The target is profilin from pear (Pyrus communis): SWQAYVDDHLMCDIDGHHLTAAAILGHDGSVWAQSSTFPKFKPEEITAIMKDFDEPGSLAPTGLHLGGTKYMVIQGEGGAVIRGKKGSGGVTVKKTSQALVFGIYEEPLTPGQCNMIVERLGDYLIDQGL

The starting binder is a nanobody, numbered sequentially like the target: QVQLVESGGGLVQAGGSLRLSCAASRSTSIPFIMGWYRQAPGKQRELVADIFATGKAYYADSVKGRFTIARDNAKNTAYLQMNSLKPEDTAVYYCNALLRGPSPTILWGQGTQVTVSS

Modelled complex:
Amino acid sequence: SWQAYVDDHLMCDIDGHHLTAAAILGHDGSVWAQSSTFPKFKPEEITAIMKDFDEPGSLAPTGLHLGGTKYMVIQGEGGAVIRGKKGSGGVTVKKTSQALVFGIYEEPLTPGQCNMIVERLGDYLIDQGL
Amino acid sequence: QVQLVESGGGLVQAGGSLRLSCAASRSTSIPFIMGWYRQAPGKQRELVADIFATGKAYYADSVKGRFTIARDNAKNTAYLQMNSLKPEDTAVYYCNALLRGPSPTILWGQGTQVTVSS
Repeated sequence: SWQAYVDDHLMCDIDGHHLTAAAILGHDGSVWAQSSTFPKFKPEEITAIMKDFDEPGSLAPTGLHLGGTKYMVIQGEGGAVIRGKKGSGGVTVKKTSQALVFGIYEEPLTPGQCNMIVERLGDYLIDQGL
Repeated sequence: QVQLVESGGGLVQAGGSLRLSCAASRSTSIPFIMGWYRQAPGKQRELVADIFATGKAYYADSVKGRFTIARDNAKNTAYLQMNSLKPEDTAVYYCNALLRGPSPTILWGQGTQVTVSS
């Protein structure tokens, strides 16, 4: 099930820590699966994220908004990955052919660990045509 | 049906080495990712290492420099070489595979006990 991907492969423990929240959404914002901790988000937030994937850089002036939280957009990979930072935490969003994979972290989990967890699942989904 | 066949666990003294094996039997395609998780008593299962079909590997910081993951795609088998073992490495080690196919599938092995005595 999609929930097993979230529970076993996004919310997994790494060196005693795990993501704060994770989700797999369709490009239209439909929820395929999410952790119980994933913030309640608005459709327009997902639309804005998808616009940045289509037109890289569109979120930089205004930030990435998710669940009412604003993240400063930092170095990403245009059309594939958006990374955001807020204080000691952040978010990674990986776009696949059909989905968006989200990981939200706080210290002591590092940005690199969050990126690895999110992007490796995203790469798997891309390989499967998803 | 594809099954994960695990071997290689056991009891070893601190500073010693073990090699775990995990074969994806009856698979008609190379698994996209193969890897190892571990679970110590009273702890959550944690990622140890995984390896893509391309050979790219990821390691938990606690095992970097001591553990090496490799795969033999001709045999659909992954190996975890565990060197400089510490009592903290004591856990049940679970093989995991993300399979390619028309219905993407995640498989888990039954687990292999690794015990590192002081």

All structures and effects here come from comparing computed models of the complex; none are measured.

Is the nanobody mutant with L98I and I106R worth synthesizing if my goal is tighter binding? No, it is predicted to bind far worse. In the starting design's CDR3, L98 rests against the target's Y124, and I106 against its Y5 and H9. The mutant has no reliable pose. Either a reshaped side chain or a charge among these rings could be responsible.

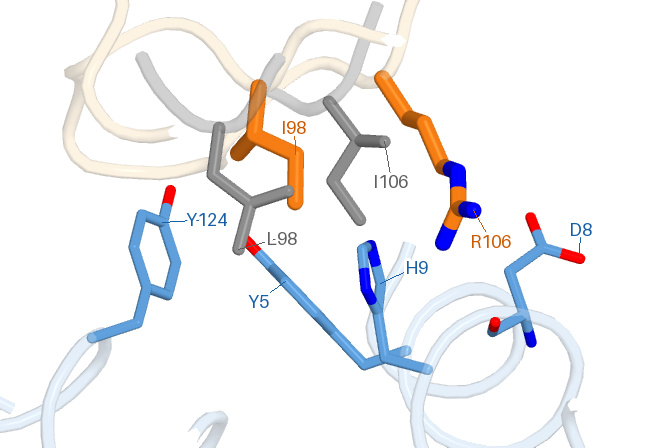
I106R and L98I near target Y5, D8, H9 and Y124, with old side chains gray, new ones orange and target residues blue. Only one of the repeated predictions is pictured each time, with dashes for its possible hydrogen bonds; only those that persist from model to model count as bonds in the text.

Is R100K expected to increase the binder's affinity? No, a large decrease is expected. R100, in CDR3, lies against the target's D127 and forms a salt bridge with it. Lysine keeps the charge, yet the model cannot place this mutant with confidence. Arginine's longer reach and flat, hydrogen-bonding tip may matter.

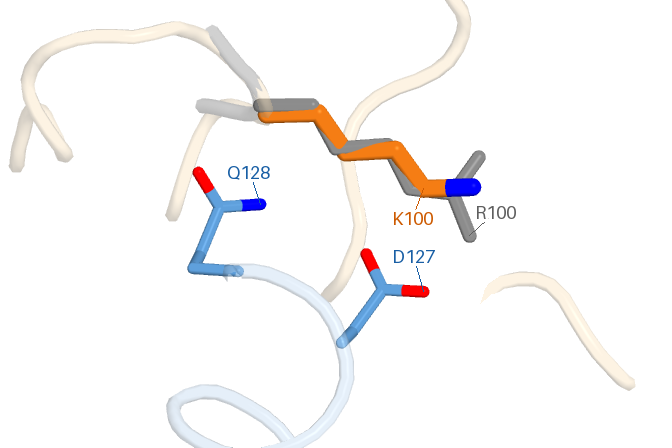
R100K with target D127 and Q128.

Do F32K and I106F make the binder stick better in the model? No, predicted binding is much worse. F32, in CDR1, covers the target's D123, Y124 and D127, while I106 meets Y5 and H9. No dependable pose emerges. Losing the ring at 32 could be costly, but the pair cannot show which replacement is responsible.

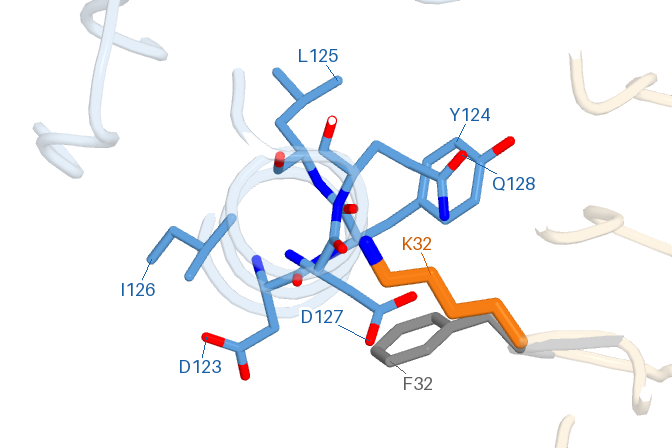
F32K, overlaid on the earlier design's pose, with target residues D123 through Q128.

Compared with the running best, still the starting design, does N96K improve predicted binding? No, it declines. N96, in CDR3, only grazes the target's H9, and the mutant's pose is uncertain. So light a contact explains little, though a long, charged side chain may be hard to accommodate here.

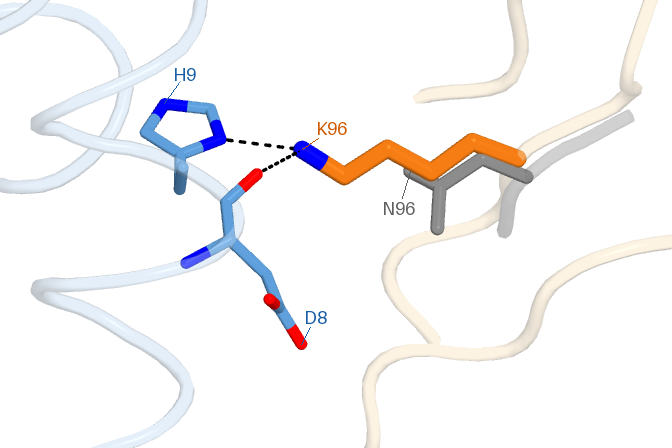
N96K with target D8 and H9.

Would a mutant carrying I33L and R100E be worth making? No, its predicted binding is far weaker. I33, in CDR1, just brushes the target's R120, and R100 pairs with D127. The model finds no convincing arrangement for the mutant. Glutamate would put a negative charge beside the acidic D127, a plausible cause, although I33L may contribute.

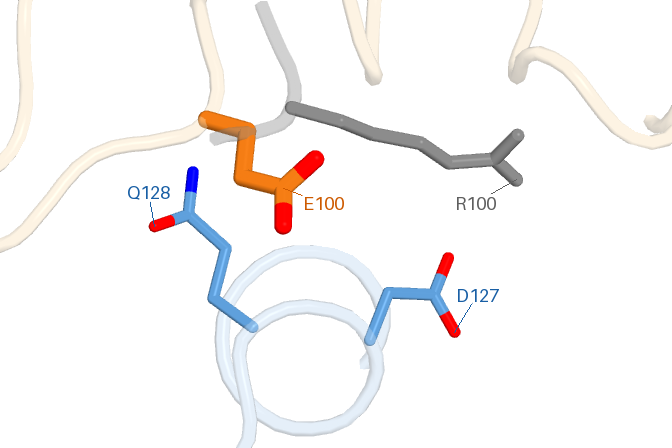
R100E with target D127 and Q128.

Should I106T be expected to raise affinity? Yes, an increase is expected, and this mutant becomes the running best. Isoleucine lay against the target's Y5 and H9. Threonine gives up Y5 but stays against H9 and hydrogen-bonds to it, which may explain the gain, since histidine is a good partner for a hydroxyl. Elsewhere, the binder's F52 reaches D123 and its L98 reaches H9, while its P104 loses contact with Q128.

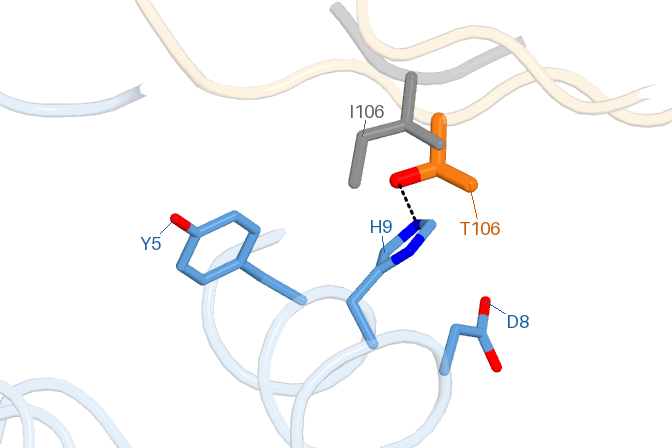
I106T with target Y5, D8 and H9.

With T106 in place, does R100K help the modelled binder hold on? No, it makes predicted binding worse. Lysine keeps arginine's salt bridge to the target's D127 and also lies against Q128, and the binder's R45 gains a salt bridge to D8. These contacts do not explain the decline, but both lysine mutants suggest that charge alone is not enough at 100.

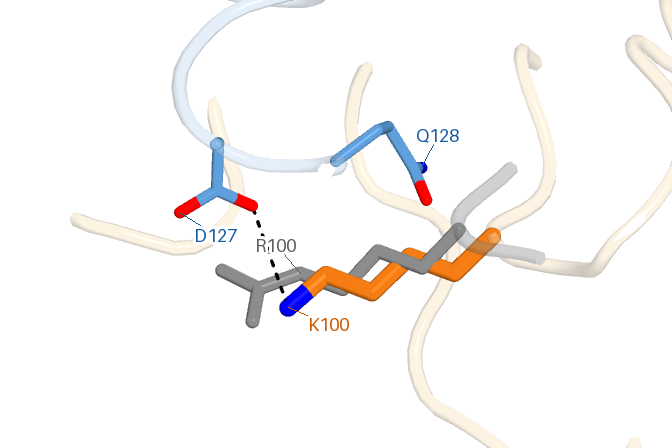
R100K with target D127 and Q128.

Against the running best, does the I33V and D50T version have improved predicted binding? No, it falls sharply. I33 only skims the target's R120 and Y124, whereas D50, in CDR2, sits against R120 in a salt bridge. The mutant has no trustworthy pose. Neutral threonine cannot supply that charge pairing, making D50T the likelier cause, though neither replacement is tested alone.

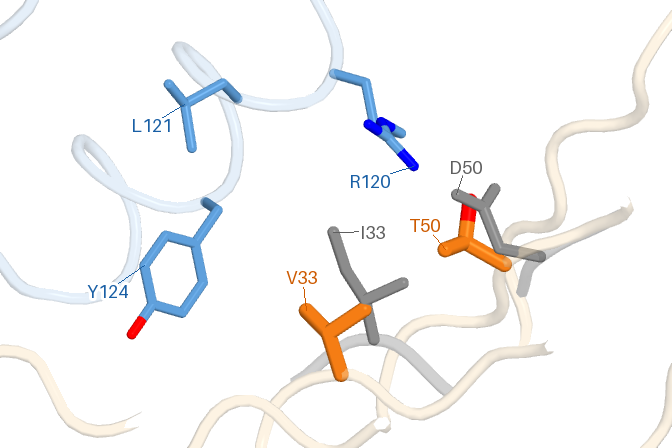
D50T and I33V with target R120, L121 and Y124.

If I want tighter binding, is the F52W and R100I mutant worth synthesizing? No, it is predicted to bind much worse. F52, in CDR2, leans on the target's R120 and D123, and R100 pairs with D127. The model cannot settle on a placement. Tryptophan adds bulk and isoleucine removes a charge, and either could be the trouble.

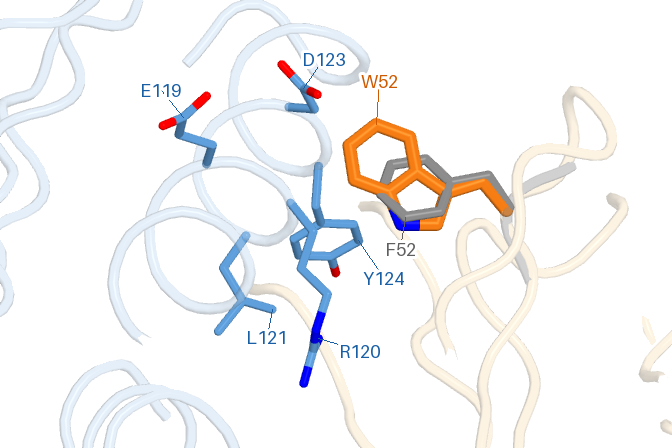
F52W, overlaid on the earlier design's pose, with target E119, R120, L121, D123 and Y124.

Is R100I on its own expected to increase affinity? No, a large decrease is expected. Isoleucine cannot make arginine's salt bridge to the target's D127, and the pose is again unreliable. This replacement is enough to account for the previous result, leaving the effect of F52W unknown.

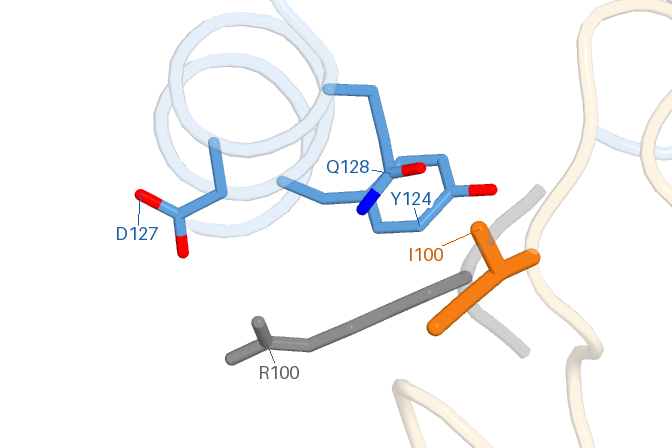
R100I with target Y124, D127 and Q128.

Do F52L and T106F make the binder stick better, going by the predictions? Yes, predicted binding improves greatly, and both replacements are carried forward. F52 lay against the target's R120 and D123, while L52 has no consistent contact. T106 touched and hydrogen-bonded to H9, while F106 spreads across A4, Y5, D8 and H9.

A broad ring covering this helix plausibly outweighs the lost hydrogen bond, but the gain belongs to the pair. F106 also appeared in the poorly scoring mutant with F32K, so the trouble there may have been K32, or F106 may need L52.

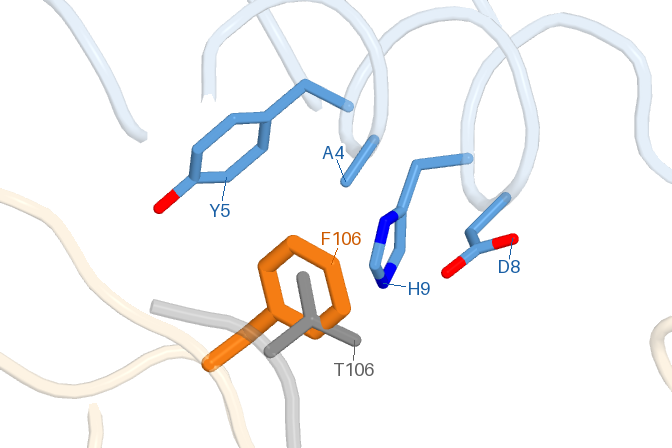
T106F with target A4, Y5, D8 and H9.

Relative to this new running best, is modelled binding improved by G101H? No, it drops steeply. G101, in CDR3, makes a backbone hydrogen bond with the target's Q128, and the mutant cannot be placed reliably. Glycine needs little room and allows unusual backbone angles, so histidine may crowd the site or distort the loop.

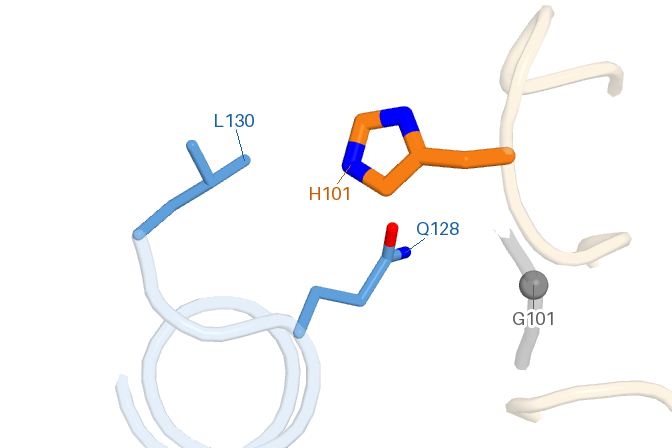
G101H with target Q128 and L130.

Is N96L worth making for a tighter grip? No, predicted binding is far worse. N96 has only a glancing contact with the target's H9, which does not explain why the leucine mutant lacks a credible pose. Since lysine also did poorly, this small polar residue may help shape the base of CDR3.

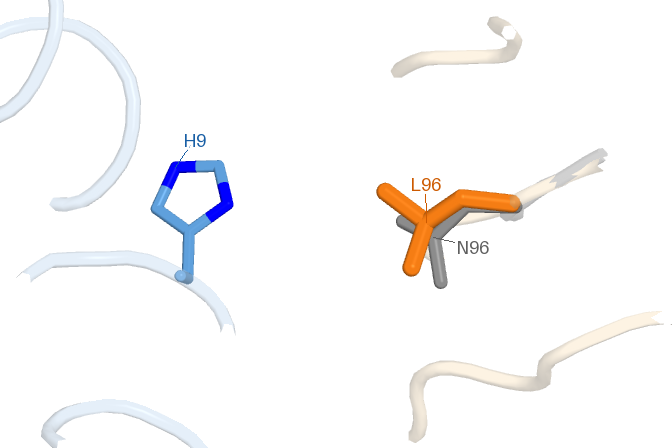
N96L with target H9.

Is higher affinity expected from Y58D? No, it is expected to be much lower. Y58, in CDR2, rests on the target's M116, and the mutant's placement is uncertain. An aromatic ring suits methionine's greasy, sulfur-containing side chain, and a short, charged aspartate probably cannot cover it.

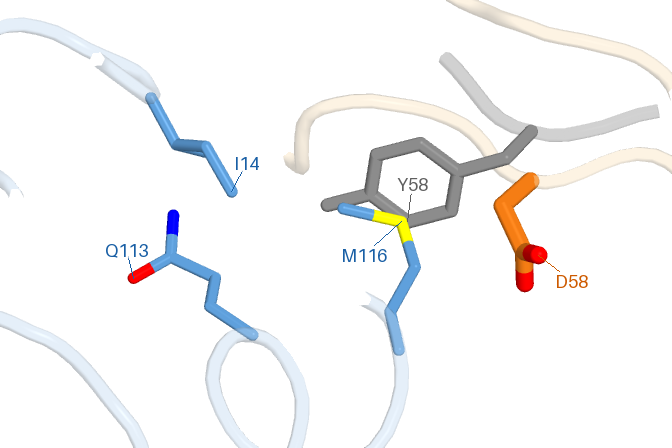
Y58D with target I14, Q113 and M116.

Do I33S and Y58K strengthen the modelled binder's hold? No, they weaken it greatly in the prediction. I33 lightly touches the target's R120 and Y124, and Y58 covers M116. No reliable pose results. Poor outcomes with either charge at 58 suggest that the ring matters, although serine at 33 may share the blame here.

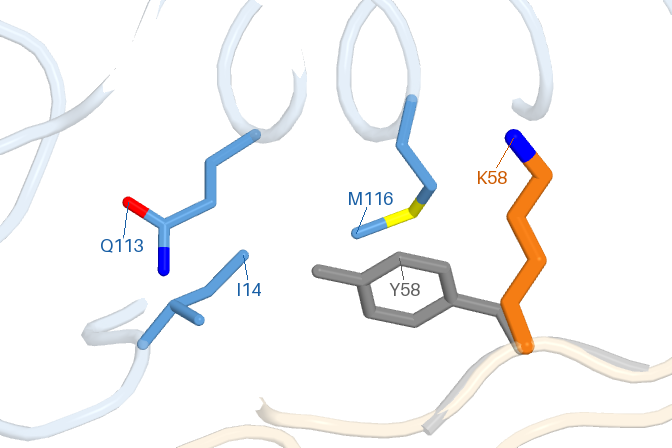
Y58K, overlaid on the earlier design's pose, with target I14, Q113 and M116.

Compared with the running best, does R100N improve predicted binding? No, it declines a great deal. Asparagine can hydrogen-bond, but it is too short and lacks the charge to reproduce arginine's salt bridge with the target's D127. The mutant has no dependable pose, and the results at 100 all suggest a need for both reach and positive charge.

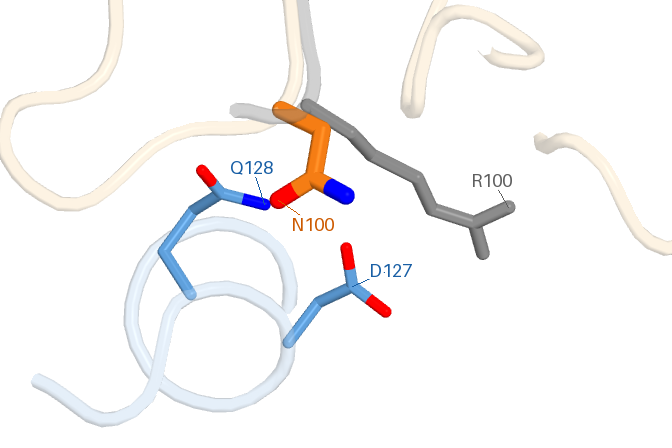
R100N, overlaid on the earlier design's pose, with target D127 and Q128.

For tighter binding, is the I33M and A53S mutant worth synthesizing? Yes, likely so: predicted binding improves, and both replacements are kept. I33 grazed the target's R120 and Y124, and M33 grazes H9 and R120. Position 53, in CDR2, has no lasting target contact as either alanine or serine. The binder's R100 now also lies against D127. These small shifts do not clearly explain the gain, and neither replacement can be credited alone.

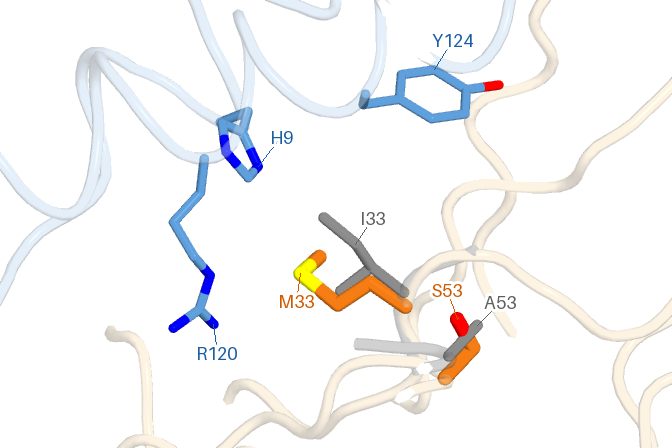
I33M and A53S with target H9, R120 and Y124.

That mutant is the best design overall. It differs from the start by I33M, F52L, A53S and I106F, has a confidently modelled interface, and is predicted to bind far better.

Its sequence is: QVQLVESGGGLVQAGGSLRLSCAASRSTSIPFMMGWYRQAPGKQRELVADILSTGKAYYADSVKGRFTIARDNAKNTAYLQMNSLKPEDTAVYYCNALLRGPSPTFLWGQGTQVTVSS

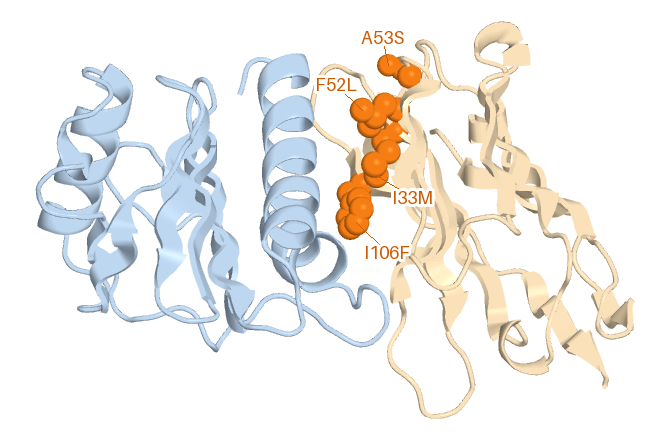
The whole final complex, with the target pale blue, the binder pale orange and side chains that differ from the start as orange spheres.

The predictions favor a binder that covers this target's helices with rings and meets its charged residues with opposite charges. Around the target's Y124, they favor F32, L98 and P104 for packing, with backbone hydrogen bonds from L99 and T105. The target's D127 is best served by arginine at 100, and Q128 by the backbone of a glycine at 101. Its M116 suits the aromatic Y58, and its R120 pairs with the acidic D50. On the helix bearing A4, Y5, D8 and H9, threonine at 106 improves on isoleucine, and phenylalanine, together with L52, does better still.

The framework also takes part, though no replacement tests it. The binder's Y37, E46, L47, D61 and S62 meet the target's loop from C12 to D15, and W108 rests on D8.

The predictions argue against trading R100 even for lysine, putting a charge at 58, or placing histidine at 101. They also favor keeping N96 despite its slight contact. F32K, D50T, L98I and I106R appear only in pairs that fared badly, so they are suspect without being individually ruled out.